Mutations in an antibody Fv designed against a Flavobacteriaceae response regulator receiver domain-containing protein

Target sequence: MIHMKKMKIAIVDDNIVFRKLTKIAIEHSDSKDVEVLLFENGQEAFDYIKTYIEDKEQLPKVILLDLNMPVMDGWQFLEETLPINKSHSLNLVIYIVSSSNNDEDIERAKTLSDVKGYLVKPINITQINSLIAELQ

Starting Fv: VH: EVQLVESGGGLVQPGRSLRLSCTTSGFDFSDFFDSWFRQAPGKGLEWVGFIWNLFDGYTAEYAAFVKGRFTISRDDSRSIAYLQMTSLKPEDTAVYYCSRNDVLFVVPEYWGQGTLVTVSS VL: DILMTQTPLSLSVTPGQPASISCKSSQSERWQFIVPDPYWYLQKPGQSPQLLIYEESDLLSGVPERFSGSGSGTDFTLKIRRVEAEDVGVYYCMQKHGPKSTFGQGTKVEIK

Co-folded model of the target and the binder:
């Protein structure tokens, strides 16, 4: 019989309320084959990716990425991660989920082929669940 | 019981200012955002603006037709949200509603009864 | 900015007959995430708006089963299987993008 593996989704956001509520909502959705990883900033997420760079089963397939964070912001995370995503064929898929609605941020995100979308907060959790369902 | 009550409406001359209040009660355990809407007599609903909660620094967003003239704020210790209106125009005549959004689903679920603002000479 | 266009703007229905209200979003599917399903509100005469459809498949508690929402992409429909006298009022579709809520023009439903 087919061995079911959980898709890992990373939430990279410095807002503890957003991280916890989004995780709970994802875990209670009809998408029961999902594991959620939480990171407080870009550095934590990047360190995790580097730690498991040779063990792709531990890596998230989808990263929900905030832009404004302490230590390493979302743009810095992208600068460090996208080259590795390419060179090691990690197949990381990134969606920006941010309070920023300015055109400069949105147009900048469009230049990055690994970034598949830009969602402006606040977002309805059903948008996230639809995104997840599309990727499974 | 959840309640939102708008107050502060009335008749005001063009160019003047008015502050609306939205008093909330009955919300048990939830985090929320506040929105303001308006409805001109015999017309449809329009979004006026939105204010974030404490975790996002109480920043606010506005519809283009009120930007620079209206200011949204809130005082969580008093359970009141405010809409400060300045440089009022006849086209601002409407019933103004406050509404509260759950932070997770972000849906204007709870609405007050509205307060009428009439801008006329 | 997005626009929500409702048709028809007015609808007279014989009691017990079906009614259908269309809502079209000017926002198309793009590089960004798929346009979310709209919410539907009813404003009864002299009352504040009330939410009818919370999510595509779920009605708010207390909303009769005769109401249903459907659609995809930019085209959405609210249906009332059998219109009753208590269903009179103005129906609005609304779509939310970040902090912004955009309503359609409204559809007035009357009993003839």
């Amino acid at each position: 019989m087919i061995h079911m593996k959980k898709m890992k989704i990373a939430i990279v956001d410095d807002n503890i309320v957003f991280r916890k509520l989004t995780k709970i909502a994802i875990e209670h959705s009809d998408s029961k084959d999902v594991e959620v990883l939480l990171f407080e900033n870009g550095q934590e997420a990047f360190d995790y990716i580097k730690t498991y760079i040779e063990d792709k089963e531990q890596l998230p397939k989808v990263i929900l990425l905030d832009l404004n964070m302490p230590v390493m912001d979302g743009w810095q995370f992208l600068e460090e991660t996208l080259p590795i995503n390419k060179s090691h064929s990690l197949n990381l898929v990134i969606y920006i989920v941010s309070s920023s609605n300015n055109d400069e941020d949105i147009e900048r995100a469009k230049t990055l082929s690994d970034v598949k979308g830009y969602l402006v907060k606040p977002i309805n959790i059903t948008q996230i669940n639809s995104l997840i369902a599309e990727l499974q | 019981e959840v309640q939102l009550v708008e107050s502060g409406g009335g008749l005001v001359q063009p160019g003047r200012s008015l502050r609306l209040s939205c008093t909330t009660s009955g919300f048990d355990f939830s985090d929320f955002f506040d929105s303001w809407f308006r409805q001109a007599p015999g017309k449809g609903l329009e979004w006026v603006g939105f204010i974030w909660n404490l975790f996002d620094g109480y920043t606010a967003e506005y519809a283009a037709f009120v930007k620079g003239r209206f200011t949204i704020s809130r005082d969580d210790s008093r359970s009141i949200a405010y809409l400060q209106m300045t440089s009022l125009k006849p086209e601002d005549t409407a019933v103004y509603y406050c509404s509260r959004n759950d932070v997770l689903f972000v849906v204007p679920e709870y609405w007050g009864q509205g307060t009428l603002v009439t801008v006329s000479s | 900015d997005i626009l929500m266009t409702q048709t028809p703007l007015s609808l007279s229905v014989t009691p017990g007959q079906p009614a259908s209200i269309s809502c079209k979003s000017s926002q198309s599917e793009r590089w960004q995430f798929i346009v979310p399903d709209p919410y539907w509100y009813l404003q009864k005469p002299g009352q504040s708006p009330q939410l009818l459809i919370y999510e595509e498949s779920d009605l708010l508690s207390g909303v009769p089963e005769r109401f249903s929402g459907s659609g995809s992409g930019t085209d959405f429909t609210l249906k009332i299987r059998r219109v009753e006298a208590e269903d009179v009022g103005v129906y609005y579709c609304m779509q939310k993008h970040g902090p912004k809520s955009t309503f359609g023009q409204g559809t007035k439903v009357e009993i003839k």

The site centers on target loop Lys121 to Asn124 and the adjoining Ile125. Heavy-chain aromatic residues surround Pro122, CDR-H3 reaches the helix bearing Leu21 and Ala25, and CDR-L1 covers a patch around the Tyr118 strand. Antibody residues are labeled heavy or light and numbered sequentially along each chain; unlabeled residues belong to the target. All structures and binding effects are computed, not measured.

(1) Tryptophan is placed at the position of heavy Phe55, which rests against Val17 from CDR-H2. The mutation is predicted to be neutral, and the starting Fv remains the parent. The larger ring keeps Val17 and reaches Leu21, without evident benefit.

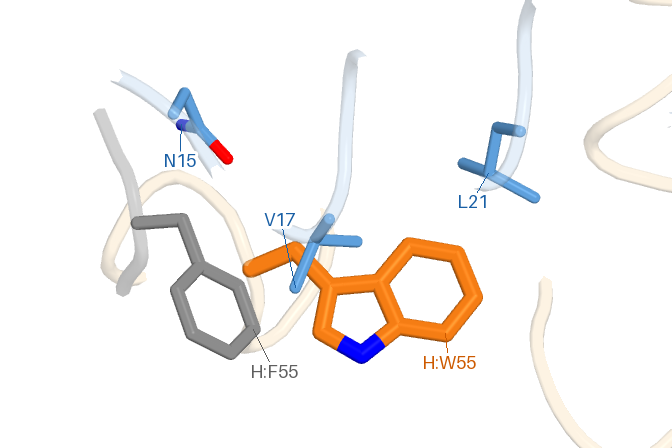
Tryptophan (orange) in place of heavy Phe55 (gray), with target Asn15, Val17 and Leu21 (blue). Dashes in these pictures mark polar contacts in a single prediction; the text goes by what most predictions agree on, which may be fewer bonds.

(2) This variant has methionine in place of heavy Phe33, which contacts Pro122, and lysine in place of light Gly98, which grazes Val120, Lys121 and Pro122. The predicted effect is strongly negative, and the parent stands. No reliable complex is obtained. Lysine may crowd the loop and repel Lys121, although loss of the ring could also contribute.

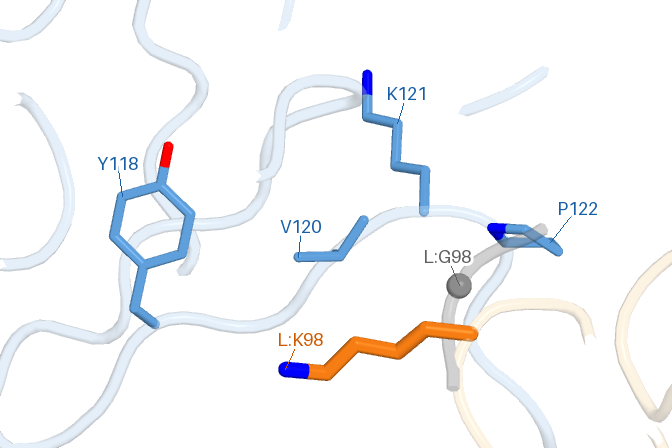
Lysine in place of light Gly98, with Tyr118, Val120, Lys121 and Pro122.

(3) Glycine takes the place of heavy Phe55, the Val17 contact, and leucine that of heavy Asn101, which has no stable target partner. The pair is predicted to be beneficial and becomes the parent. Heavy Gly55 makes a backbone hydrogen bond to Asn15, while the leucine forms no lasting contact. Glycine may let CDR-H2 settle against this polar edge, but neither mutation is tested alone.

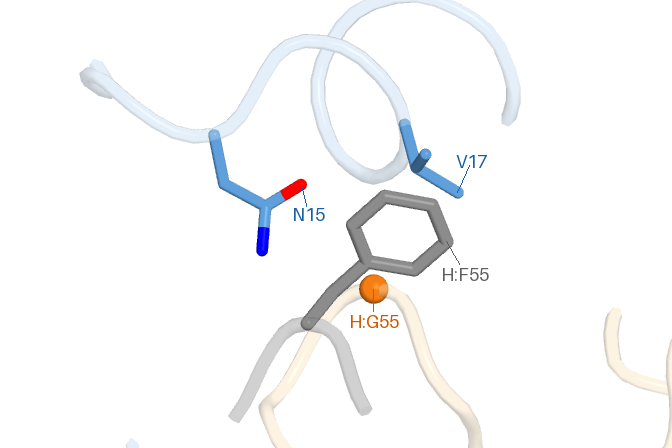
Glycine in place of heavy Phe55, with Asn15 and Val17.

(4) CDR-H3 receives phenylalanine in place of heavy Val103, which lies against Leu21. The change is predicted to be harmless but is not retained. The ring touches both Leu21 and Ile24, suggesting that this helix accommodates extra bulk without rewarding it.

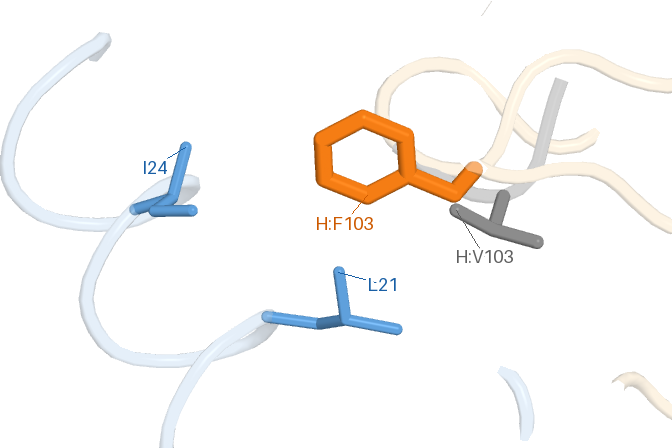
Phenylalanine in place of heavy Val103, with Leu21 and Ile24.

(5) The mutations are aspartate in place of light Ile34 and valine in place of light Asp37. Of the old residues, only the isoleucine steadily engages the target, touching Tyr95, Gln127 and Leu131, with a backbone hydrogen bond to Gln127. The predicted effect is neutral, leaving the parent unchanged. Light Asp34 merely brushes Tyr118 and light Pro36 loses Gln127, but light Phe33 gains Leu119, so CDR-L1 may compensate by shifting.

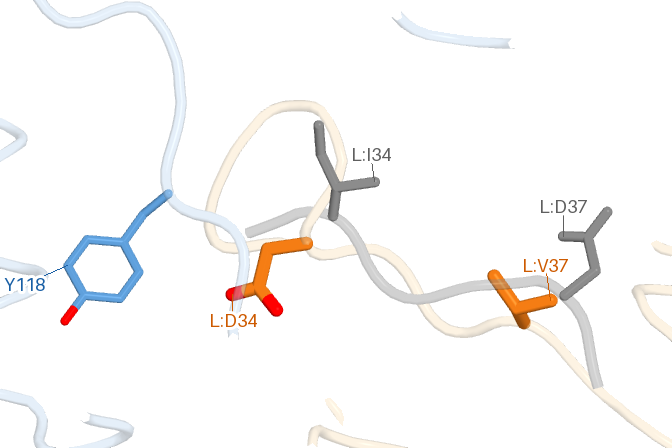
Aspartate and valine in place of light Ile34 and light Asp37, with Tyr118 and the parent overlaid on the new pose.

(6) CDR-L3 carries serine in place of light Gly98, which skims Val120 to Pro122, and glutamate in place of light Pro99, which sits against Pro122. Predicted to be deleterious, the variant is dropped. Serine contacts Val120 and heavy Ser30 gains Leu21, but glutamate scarcely reaches Pro122. Heavy Leu104 also loses Ala25, and light Trp31 loses Gly117 and Tyr118, suggesting a shift of the whole Fv.

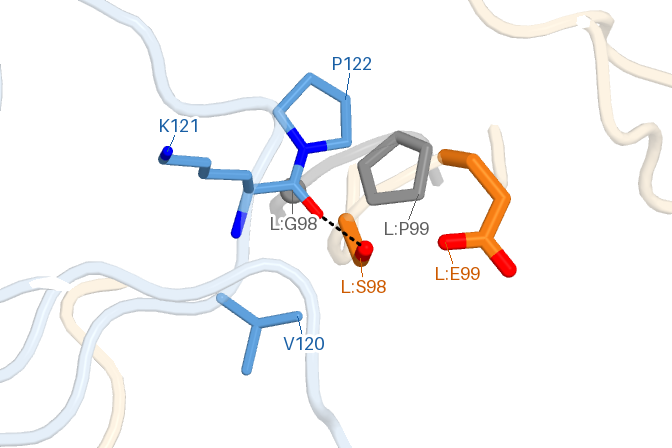
Serine and glutamate in place of light Gly98 and light Pro99, with Val120, Lys121 and Pro122.

(7) Serine is introduced in place of both heavy Leu104 and light Gly98. The leucine touches Ala25 and shares a main-chain hydrogen bond with Ile125; the glycine borders Val120 to Pro122. The combination is predicted to be very harmful and is discarded. The complex cannot be placed with confidence. Loss of a hydrophobic anchor, disturbance of CDR-L3, or both could be responsible.

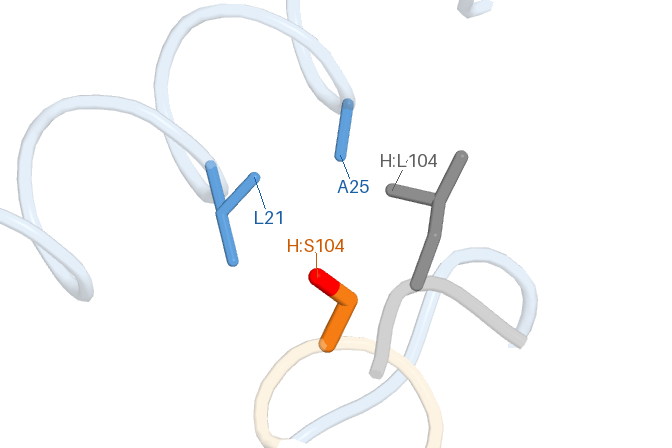
Serine in place of heavy Leu104, with Leu21 and Ala25.

(8) This variant has alanine in place of light Gly98, beside Val120 to Pro122, and arginine in place of light Lys100, which lacks a persistent contact. The predicted effect is strongly negative, and neither is kept. No dependable binding geometry emerges. Every variant replacing this glycine has fared poorly, suggesting a need for its small size or backbone freedom, though each carries a second mutation.

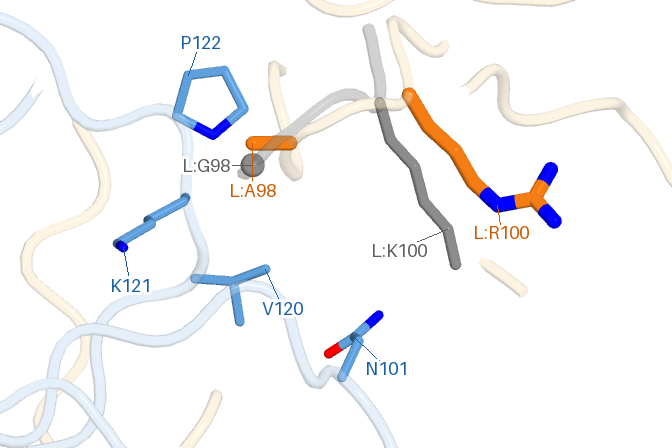
Alanine and arginine in place of light Gly98 and light Lys100, with Asn101 and Val120 to Pro122.

(9) Histidine stands in place of heavy Phe33, a Pro122 contact, and methionine in place of heavy Leu104, which engages Ala25 and Ile125. The pair is predicted to be neutral, so the parent stays. Histidine lets go of Pro122, methionine preserves both leucine interactions, and light Glu29 gains a salt bridge with Lys110. Another sizable hydrophobic residue apparently serves beside Ala25.

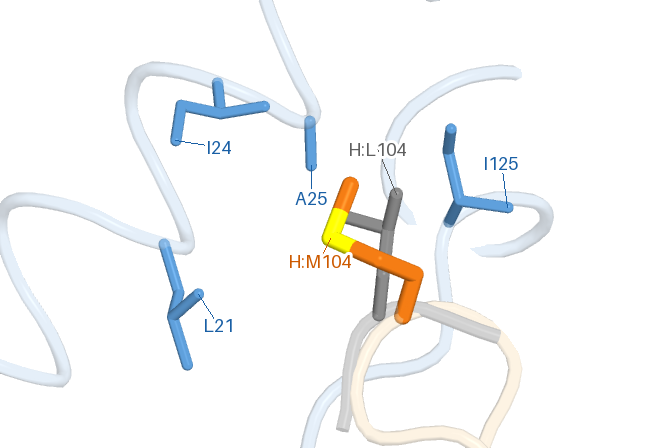
Methionine in place of heavy Leu104, with Leu21, Ile24, Ala25 and Ile125.

(10) Asparagine is put in place of heavy Asp56, which hydrogen-bonds to Asn15, and methionine in place of light Ile34, which contacts Tyr95, Gln127 and Leu131. The predicted effect is negligible, and neither is adopted. Asparagine keeps the hydrogen bond, so charge seems unnecessary there. Methionine only grazes Tyr118, Leu119 and Gln127.

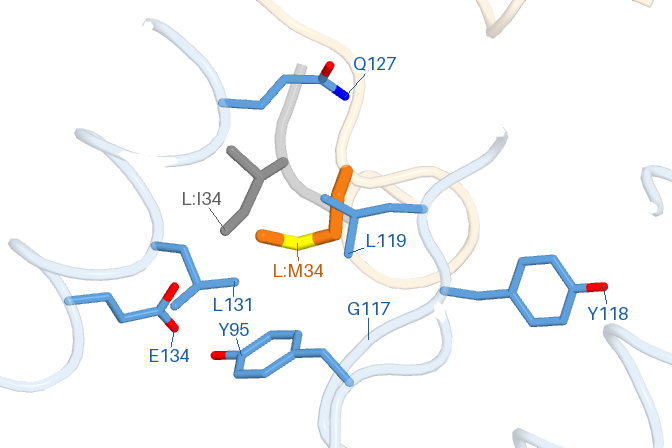
Methionine in place of light Ile34, with Tyr95, Tyr118, Leu119, Gln127 and Leu131.

(11) The mutations are tyrosine in place of heavy Phe33, against Pro122, and valine in place of light Tyr39, marginally touching Asn124 and Thr126. Together they are predicted to be harmless, and the parent is unchanged. The new tyrosine holds Pro122, valine has no stable contact, and heavy Leu104 loses Ala25. The lost contacts appear dispensable here.

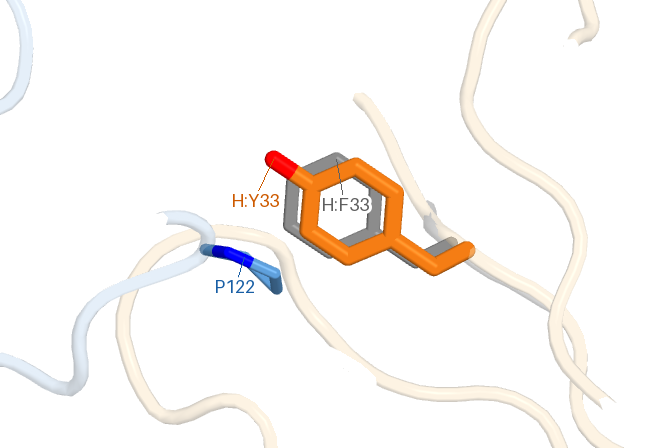
Tyrosine in place of heavy Phe33, with Pro122.

(12) This variant has tyrosine in place of heavy Phe105, which rests on Ile125, and glutamine in place of light Lys96, which has no lasting target contact. It is predicted to be helpful and becomes the parent. Tyrosine keeps Ile125 and regains a backbone hydrogen bond to Asn124 seen in the starting Fv; glutamine remains unengaged. A better-seated CDR-H3 is plausible, but either mutation could be the cause.

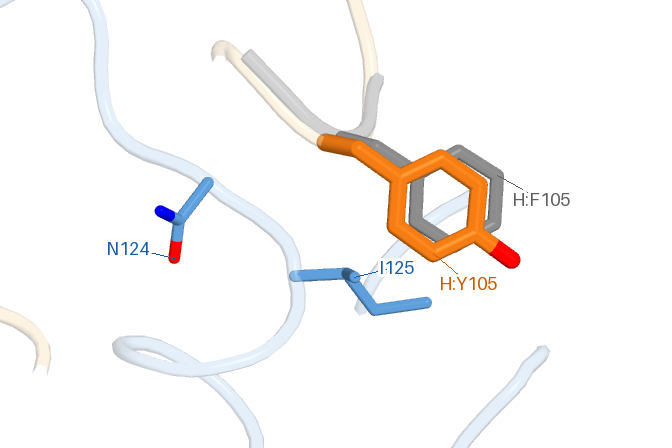
Tyrosine in place of heavy Phe105, with Asn124 and Ile125.

(13) CDR-H2 receives leucine in place of heavy Trp52, which covers Lys121 and Pro122. The predicted effect is neutral, and tryptophan stays. Leucine loses both contacts, while heavy Phe33 gains Leu21 and heavy Leu104 gains His28, possibly offsetting the loss.

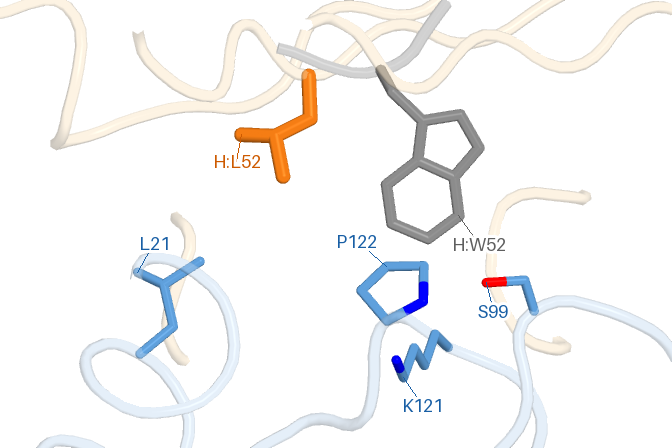
Leucine in place of heavy Trp52, with Leu21, Ser99, Lys121 and Pro122.

(14) Tyrosine is introduced in place of light Phe33, which lies against Tyr118. The mutation is predicted to be neutral and is not carried forward. The new residue contacts Ile106 and hydrogen-bonds to Asn101, perhaps an even trade for the former packing.

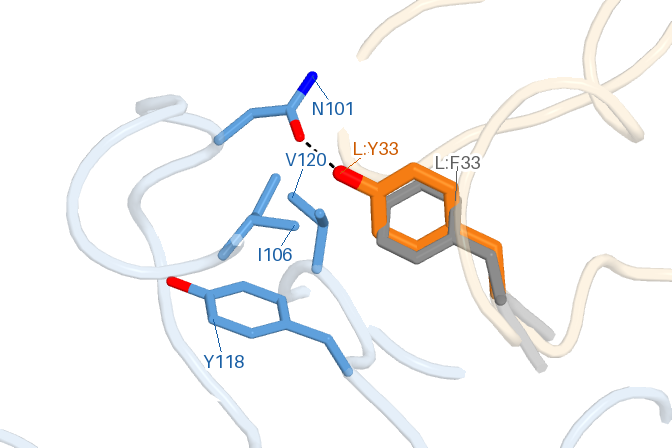
Tyrosine in place of light Phe33, with Asn101, Ile106, Tyr118 and Val120.

(15) CDR-H3 carries glycine in place of heavy Val106, which contacts Pro122 and Asn124. The change is predicted to be deleterious and is rejected. Glycine retains only a faint contact with Asn124, probably leaving a gap over the central loop and loosening CDR-H3.

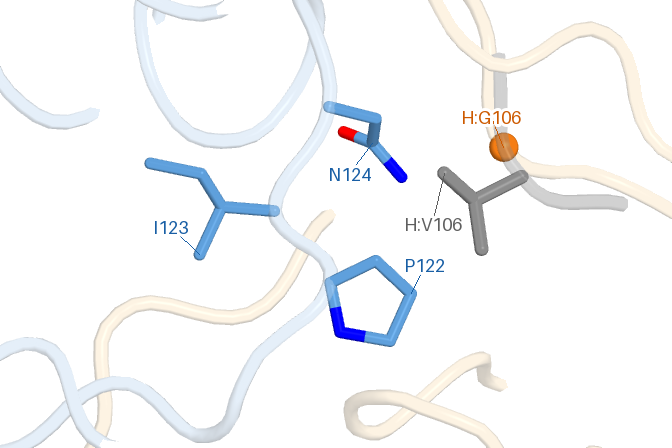
Glycine in place of heavy Val106, with Pro122, Ile123 and Asn124.

(16) Methionine stands in place of heavy Val103, against Leu21, and arginine in place of light Trp31, which spans Ala109, Lys110, Val115 and Gly117. The predicted effect is negative, so the parent is kept. Methionine maintains Leu21, whereas arginine leaves the tryptophan's patch for Ile106. Exchanging a broad ring for a positive charge near Lys110 is the likelier cause, though it is not isolated.

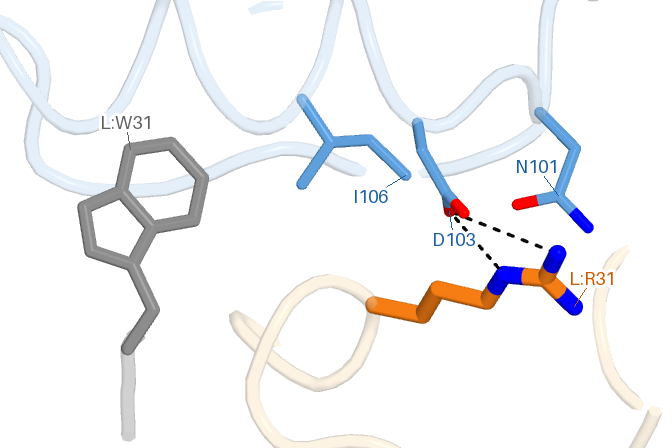
Arginine in place of light Trp31, with Asn101, Asp103 and Ile106 and the parent overlaid on the new pose.

(17) CDR-L1 receives proline in place of light Gln32, which loosely borders Tyr95 and Lys116 to Tyr118. The predicted effect is positive, and the mutation is retained. Light Pro32 and light Ile34 both form main-chain hydrogen bonds with Tyr118, and light Phe33 gains Val120, although light Ile34 stops packing against Gln127. Proline restricts the backbone and may shape the loop for pairing with this strand.

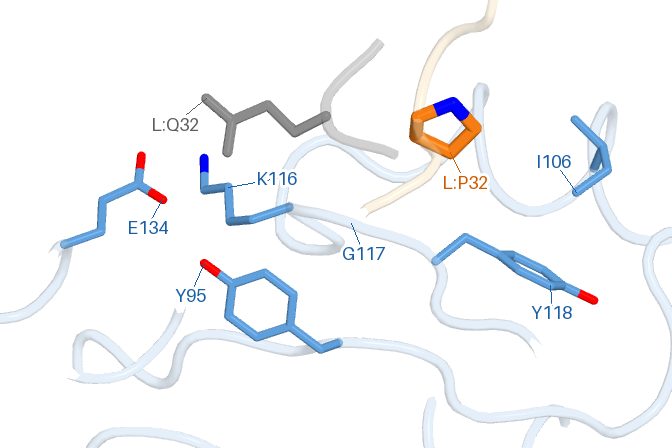
Proline in place of light Gln32, with Tyr95, Lys116, Gly117 and Tyr118.

Variant 17 is the best design overall, combining heavy Gly55, Leu101 and Tyr105 with light Pro32 and Gln96. It is predicted to be far better than the starting Fv, with a confidently modelled interface.

Final Fv: VH: EVQLVESGGGLVQPGRSLRLSCTTSGFDFSDFFDSWFRQAPGKGLEWVGFIWNLGDGYTAEYAAFVKGRFTISRDDSRSIAYLQMTSLKPEDTAVYYCSRLDVLYVVPEYWGQGTLVTVSS VL: DILMTQTPLSLSVTPGQPASISCKSSQSERWPFIVPDPYWYLQKPGQSPQLLIYEESDLLSGVPERFSGSGSGTDFTLKIRRVEAEDVGVYYCMQQHGPKSTFGQGTKVEIK

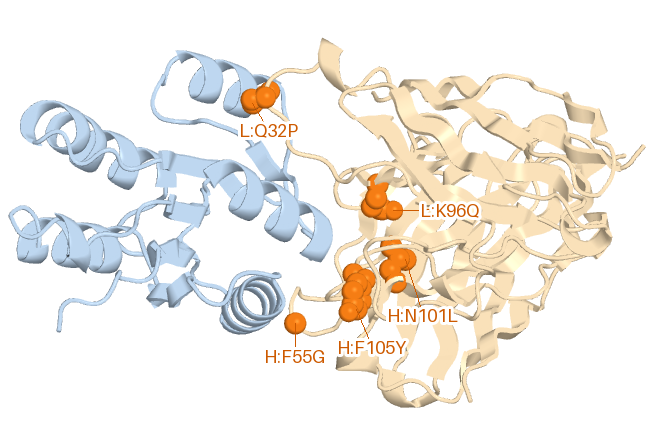
The final complex, with the target pale blue, the Fv pale orange and mutated side chains as orange spheres.

The predictions favor nonpolar cover over Pro122, flanked by backbone hydrogen bonds. That cover comes from heavy Phe33, Phe50, Trp52 and Val106 and light Pro99; the valine has the clearest support, while heavy Phe33 and Trp52 tolerate some replacements. In CDR-H3, leucine or methionine suits heavy position 104, and an aromatic residue at heavy position 105 lies against Ile125. In CDR-L1, the favored arrangement has light Trp31 against Ala109 and Lys110 and light Pro32 paired with Tyr118. Near Asn15, it has heavy Gly55 followed by a hydrogen-bonding side chain.

The predictions argue against removing the heavy Val106 side chain. On the evidence of paired mutations only, they also disfavor replacing light Gly98, or putting polar or charged residues in place of heavy Leu104, light Trp31 or light Pro99. Larger rings that simply add contacts along the Leu21 helix bring no predicted gain.